# Mutations in a minibinder against the prophage protein Ps3

The target is the prophage protein Ps3 from Bacillaceae.

Target sequence: MKEKKPSIYDVANYFLYLSSPGTPRSITPLKLQKLTFYAQALNYAMEGEPLFDEDFEAWVHGPVSPELYYEYKNYGSREIDSSTIMKPKLDKKVKNVIKIIWRMYGTKDGKYLENKTHNEKPWQQARNGLDYYQHSNEIIDKTSIKNYYSKKFIVKQTKQ

Starting minibinder: MTLGEELFEKGLDISEKALAESGNEEYAFALSRFYYQLSRAEDAGNTSDELSLAIFNAFLEDIKEIKEAL

Co-folded model of the target and the binder:
């Protein structure tokens, strides 16, 4: 089994594969941004490593990947049409992280998840010193994500 | 489907139900992590009593911390 780290696009496609347009489990571009962010956070918490290498920036609307923004911006605030997405080939460990996030947050809309990230330190710290609606491309530090969400998702680690 | 995969899928169902019933994310993620660790141990062929007990004790510590934060 070769260890191949997925791209954020691979992870996003798997969320879209799981989604159901026209239901609470539909995905808008905003929701996709937050789901992929929490997948990264959870992988740090469970594995100590990033799920993918792409960064998130501290936008007004929470953590945003420029990669996913440009990929899906044509949908605006509409649900992404996922009806023809074929099941992506991903390692089991990657799919398992995605499935956990999907079961926990998959019925939450993007605005709910955006508000949640606004109350968490990685986004807040990257916004420190900015005015309330000030635009920013500041990268949310990977170490900040790891440290915060390791405590948030896993209260205590098994020794050794 | 392997036993490890069955444990993981059971963990998804149990943690989702726990979140829906309790509203407690920390509890739901603790359940999810517990089953994930069991699944990983099973898939790796490492099913010693010592490892199983360590995984269970880590879960109980999570629950204790959650209870104390309430």
């Amino acid at each position: 089994m070769k260890e191949k780290k997925p791209s954020i696009y691979d992870v996003a496609n798997y969320f879209l594969y799981l989604s159901s347009p026209g239901t609470p489990r539909s995905i808008t571009p905003l929701k996709l941004q937050k789901l992929t962010f929490y997948a990264q956070a959870l992988n740090y918490a469970m594995e100590g490593e990033p799920l993918f290498d792409e960064d998130f920036e501290a936008w007004v609307h929470g953590p945003v990947s420029p990669e996913l923004y440009y990929e899906y911006k044509n949908y605006g605030s509409r649900e992404i049409d996922s009806s023809t997405i074929m099941k992506p080939k991903l390692d089991k460990k990657v799919k398992n992280v995605i499935k956990i996030i999907w079961r926990m947050y998959g019925t939450k809309d993007g605005k709910y998840l955006e508000n949640k990230t606004h109350n968490e330190k990685p986004w807040q710290q990257a916004r420190n010193g900015l005015d309330y609606y000030q635009h920013s491309n500041e990268i949310i530090d990977k170490t900040s994500i790891k440290n915060y969400y390791s405590k948030k998702f896993i209260v205590k680690q098994t020794k050794q | 489907m392997t036993l490890g995969e069955e444990l993981f899928e059971k963990g998804l169902d149990i943690s989702e139900k726990a979140l829906a019933e309790s509203g407690n994310e920390e509890y739901a993620f603790a359940l999810s992590r517990f089953y994930y660790q069991l699944s990983r141990a099973e898939d790796a062929g490492n099913t010693s009593d010592e490892l199983s007990l360590a995984i269970f004790n880590a879960f109980l510590e999570d629950i204790k911390e959650i209870k104390e934060a309430l």

All structures and effects described here come from computation, and none has been measured experimentally.

## Binder helix 3 and the start of helix 2

The first candidate carries A54K and is predicted to bind about as well as the starting design. Neither alanine nor lysine at this helix 3 position makes steady contact with the target, which probably explains the tolerance. The starting sequence remains the working design.

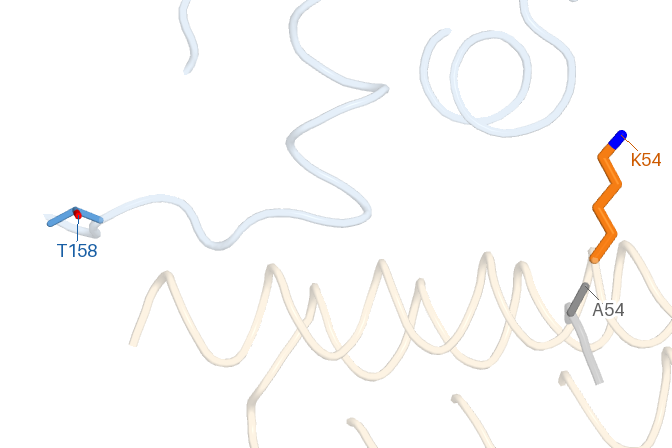
A54K near target Thr158, with the old side chain in gray, the new one in orange and target residues in blue. Throughout, dashed lines are the polar contacts of just the one model drawn; the text follows the consensus of the predictions, so the two can differ.

With S15A and F29L together, computed binding goes down sharply. Binder Ser15, on helix 1, only grazes target Met104, and alanine makes no steady contact. Binder Phe29, on helix 2, rests against a largely hydrophobic patch formed by target Leu42, Ile100, Ile101, Met104, Tyr105 and Phe153, of which leucine reaches only Met104 and Phe153. Poorer coverage of this patch is a plausible cause, although this candidate cannot separate the mutations.

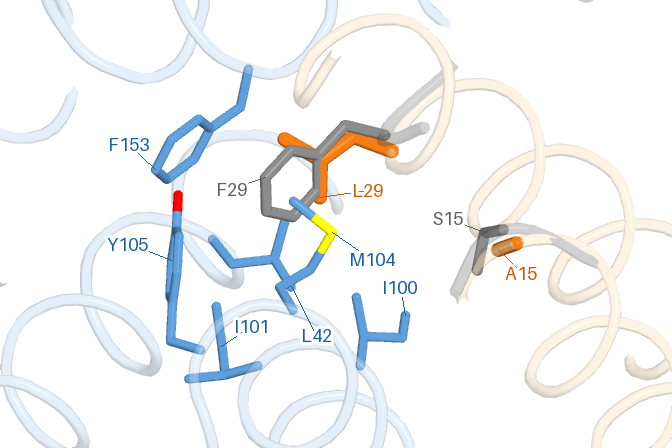
F29L and S15A, with target Leu42, Ile100, Ile101, Met104, Tyr105 and Phe153.

E25Q underperforms in silico by a wide margin. Binder Glu25, on helix 2, forms a salt bridge with target Lys116 and both packs against and hydrogen bonds to target Tyr105. Glutamine trades these contacts for a hydrogen bond to target Tyr112. Because the two side chains are nearly the same size, the negative charge appears to be what matters.

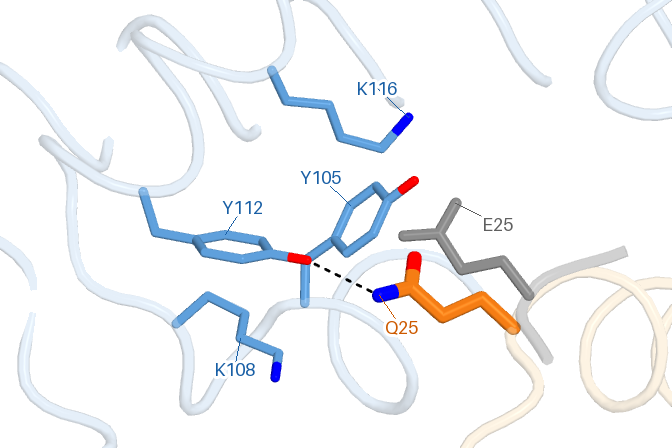
E25Q, with target Tyr105, Lys108, Tyr112 and Lys116.

## The target surface from Lys99 to Lys116

Predicted affinity decreases greatly with E16R. Binder Glu16, on helix 1, forms salt bridges with target Arg25 and Arg103 and also lies against the Arg103 side chain. The mutant cannot be placed reliably on the target, so its contacts are unknown, but an arginine here would likely be repelled by both former partners.

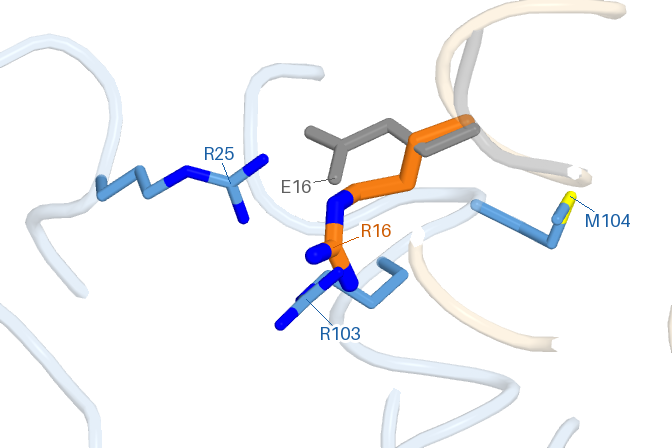
E16R laid onto the earlier design's pose, with target Arg25, Arg103 and Met104.

F29R is computed to be strongly unfavorable. It too yields no trustworthy binding arrangement. In the working pose, a charged group would replace the binder's phenyl ring against target Leu42, Ile100, Ile101 and Met104, where it would presumably shed water without finding a compensating partner.

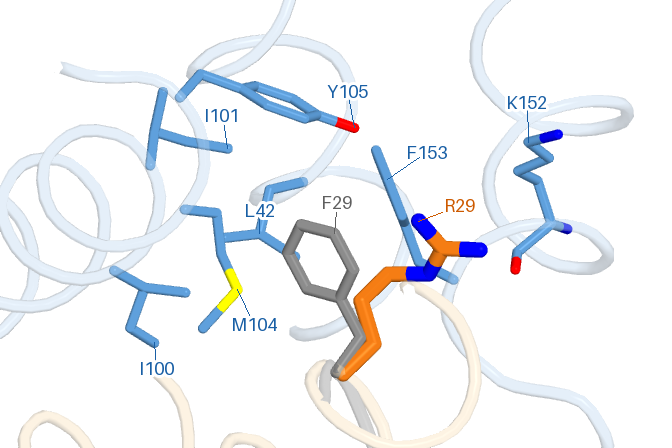
F29R laid onto the earlier design's pose, with target Leu42, Ile100, Ile101, Met104, Tyr105, Lys152 and Phe153.

The candidate combining E16I and E65Q is predicted to bind worse. Binder Ile16 still packs against target Arg103 but cannot form salt bridges. On helix 3, binder Glu65 lies against target Val155 and Lys156 and pairs with the lysine's charge, whereas glutamine offers only a hydrogen bond to Lys156. The binder also shifts on the target. Lost charge pairing may explain the decline, with the share of each mutation unresolved.

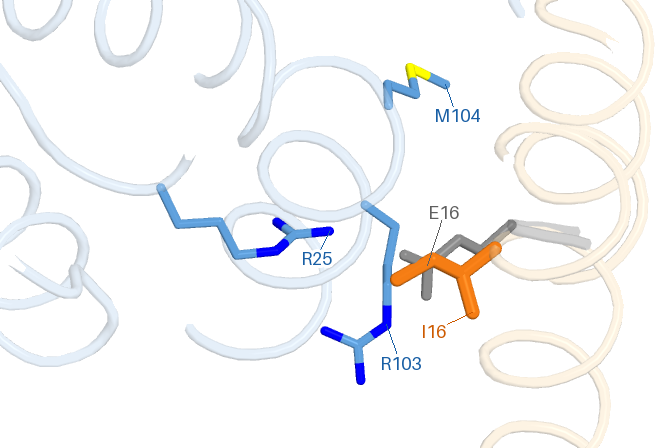
E16I, with target Arg25, Arg103 and Met104.

For E16K, computed binding goes down steeply. As with arginine, no dependable pose emerges. Both basic replacements remove the binder's salt bridges to target Arg25 and Arg103 and fare worse than the candidate with neutral isoleucine, suggesting that repulsion adds to the cost of losing the acid.

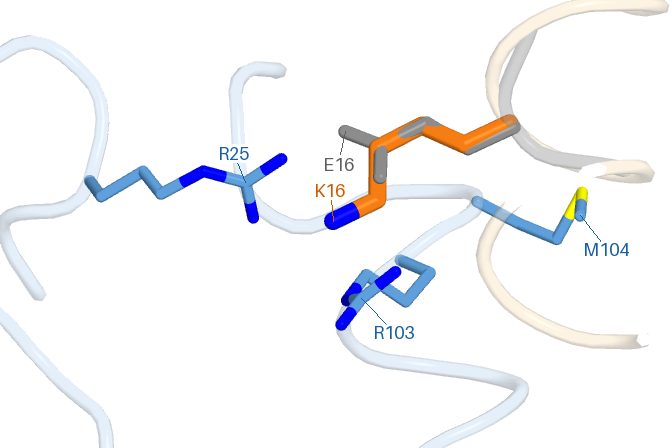
E16K laid onto the earlier design's pose, with target Arg25, Arg103 and Met104.

E25G and A58V together leave the binder with a far lower predicted affinity. Glycine gives up the contacts with target Tyr105 and Lys116, while binder position 58, on helix 3, has no steady partner before or after. The pose moves, and binder Leu19 leaves target Met104. The result agrees with the need for an acid suggested by E25Q, though a weakened helix or the valine could also contribute.

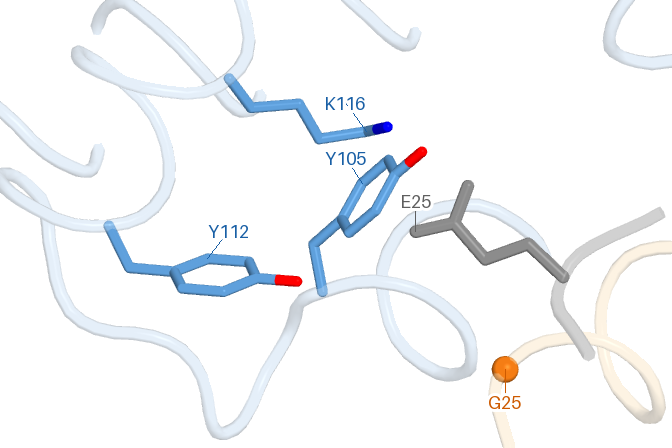
E25G, with target Tyr105, Tyr112 and Lys116.

L12E is predicted to bind much worse. Binder Leu12, on helix 1, nestles against target Ile100 and the side chains of Lys99 and Arg103, and the glutamate variant gives no credible complex. Although two of these neighbors are basic, their long aliphatic stems and the isoleucine apparently create a site that needs a hydrophobic partner.

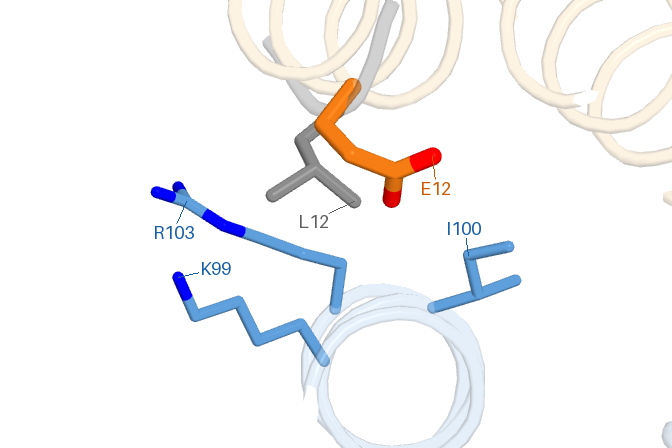
L12E, with target Lys99, Ile100 and Arg103.

The E9F candidate underperforms in silico. Binder Glu9, one helical turn from Leu12, forms a salt bridge with target Lys99, which phenylalanine merely brushes. The ring seems to find too little surface to repay the lost charge pair. The working design is still the starting sequence.

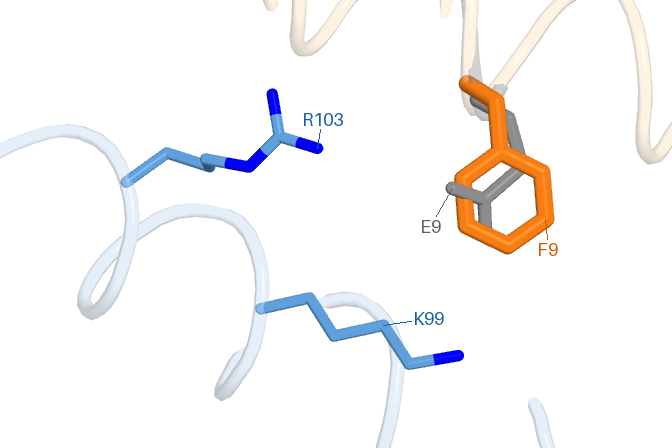
E9F, with target Lys99 and Arg103.

## Binder helices 2 and 3

With Y36L, predicted affinity increases. Binder Tyr36, on helix 2, packs against target Met46 and hydrogen bonds to target Glu47, and leucine keeps only the Met46 contact. Elsewhere, binder Ser32 now meets target Ile100, and binder Glu61 packs against target Lys156. The hydrogen bond appears dispensable, and the smaller side chain may let the helices sit more closely on the target. Y36L enters the working design.

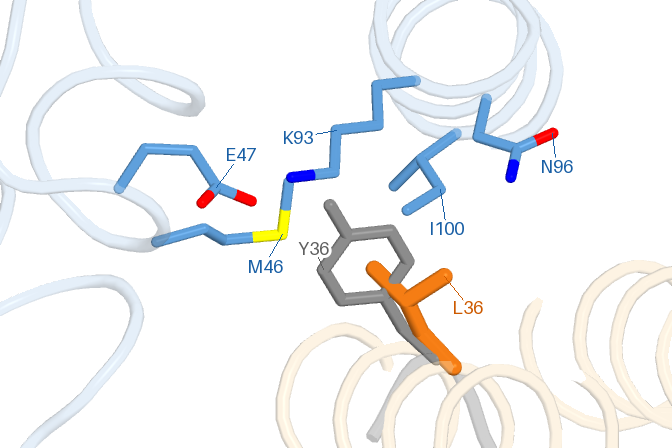
Y36L, with target Met46, Glu47, Lys93, Asn96 and Ile100.

Adding F29H and A58M is computed to be highly unfavorable. Like leucine, binder His29 reaches only Met104 and Phe153 of the target patch covered by Phe29. Binder Ala58 skims target Lys156 in the working design, but methionine finds no steady contact, and the packing gained with Y36L disappears. A smaller, more polar ring probably suits the patch poorly in this pose, although A58M may share responsibility. Neither mutation is kept.

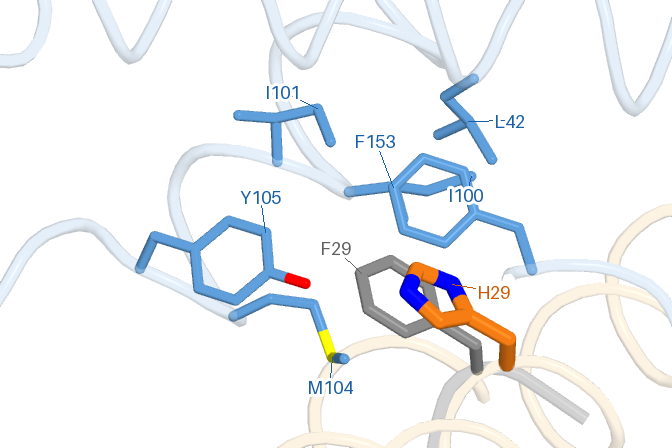
F29H, with target Leu42, Ile100, Ile101, Met104, Tyr105 and Phe153.

E65R leaves computed binding essentially unchanged and is not carried forward. In the current working design, binder Glu65 simply rests against target Val155, without its earlier salt bridge to Lys156, and arginine does the same. Either long side chain can apparently supply this contact, whatever its charge.

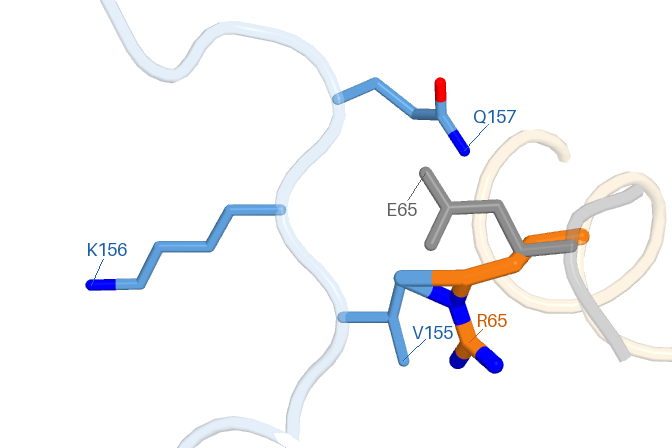
E65R, with target Val155, Lys156 and Gln157.

## Binder helices 1 and 2 and the C-terminus

S15A alone outperforms the working design in silico. Neither serine nor alanine at this binder position touches the target steadily, so direct contacts do not explain the gain. Alanine favors helices and may alter the binder's internal packing. The pose does shift: binder Leu31 arrives on target Ile100, binder Arg33 reaches target Lys156, and binder Phe29 withdraws from most of its patch to lie against target Lys152 and Phe153.

S15A joins Y36L in the working design. This result points to F29L as the likelier cause of the earlier decline with S15A and F29L, although that candidate still had Tyr36.

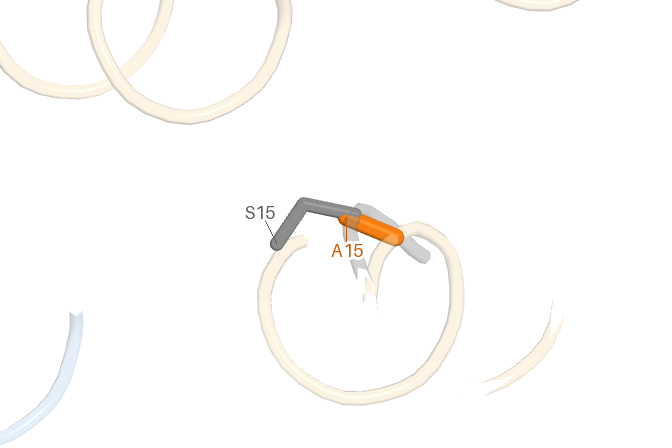
S15A, with no target residue close enough to be drawn.

The pair E16D and L31V sends computed binding far down. Binder Asp16 keeps the negative charge but hardly reaches target Arg103, and the salt bridges to Arg25 and Arg103 are lost. On helix 2, binder Val31 loses the contact that leucine makes with target Ile100, and the pose shifts again. Each mutation shortens a side chain, so insufficient reach at either site could be responsible. The working design is unchanged.

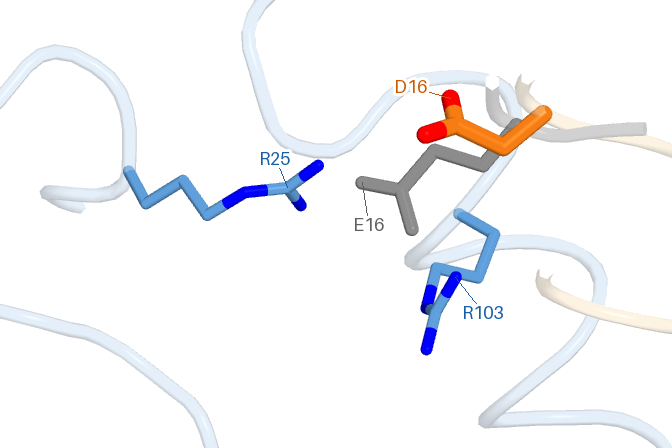
E16D, with target Arg25 and Arg103.

The candidate with F29P and L70E is predicted to bind better. Binder Pro29 keeps the contact with target Phe153 and gives up that with Lys152, while the binder's C-terminal residue 70 has no steady target contact in either form. Binder Glu26 now packs against target Gln157, binder Arg33 hydrogen bonds to the backbone of target Ile154, and binder Glu25 switches its hydrogen bond from target Tyr105 to Tyr112.

The other replacements of Phe29 were made while its ring covered the broad hydrophobic patch. After the shift accompanying S15A, there may be much less to lose by removing it. The gain cannot be assigned to either mutation alone, and both are kept.

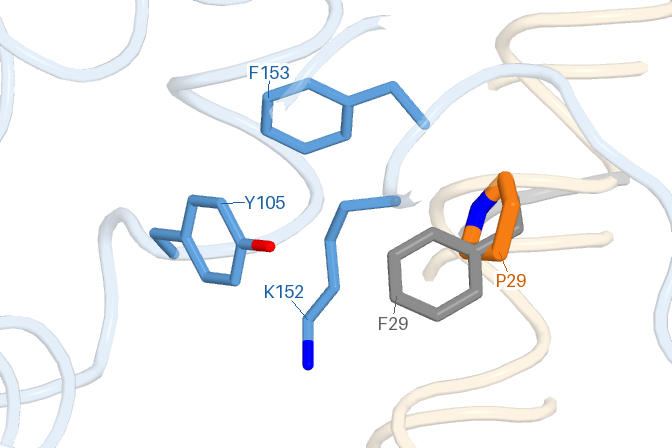
F29P, with target Tyr105, Lys152 and Phe153.

## The complete interface

The best design carries S15A, F29P, Y36L and L70E. It far outperforms the starting design in silico, and its interface is predicted with confidence.

Final minibinder: MTLGEELFEKGLDIAEKALAESGNEEYAPALSRFYLQLSRAEDAGNTSDELSLAIFNAFLEDIKEIKEAE

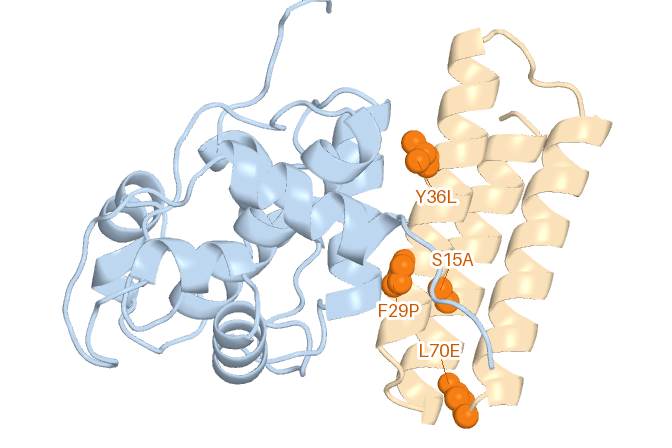
The whole final complex, with the target in pale blue, the binder in pale orange and side chains that differ from the start as orange spheres.

The predictions favor a hydrophobic binder face bordered by acids that meet the target's many basic residues. The best-supported acids are binder Glu16 against target Arg25 and Arg103, Glu25 against Lys116, and Glu9 against Lys99. Glutamate's length may matter at position 16 as well as its charge. In the final model, binder Glu5, Asp13, Glu42, Asp43 and Asp62 also form salt bridges, but these positions were not varied.

At the center, binder Leu12 appears to need a nonpolar side chain against target Lys99, Ile100 and Arg103. Binder Phe8, Ala15, Leu19, Ala28, Leu31 and Tyr35 complete the modelled packing around target Ile100 and Met104. Leucine is favored over tyrosine at position 36, beside target Met46, and alanine over serine at 15. Position 29 seems to depend on the pose: phenylalanine is preferred while it covers the broad patch, whereas proline is accommodated against target Phe153 in the shifted arrangement. Positions 54 and 65 tolerate the basic residues tried.

The predictions argue against a positive charge at binder position 16, loss of the acid at 9 or 25, and charged side chains in the hydrophobic sites at 12 and 29.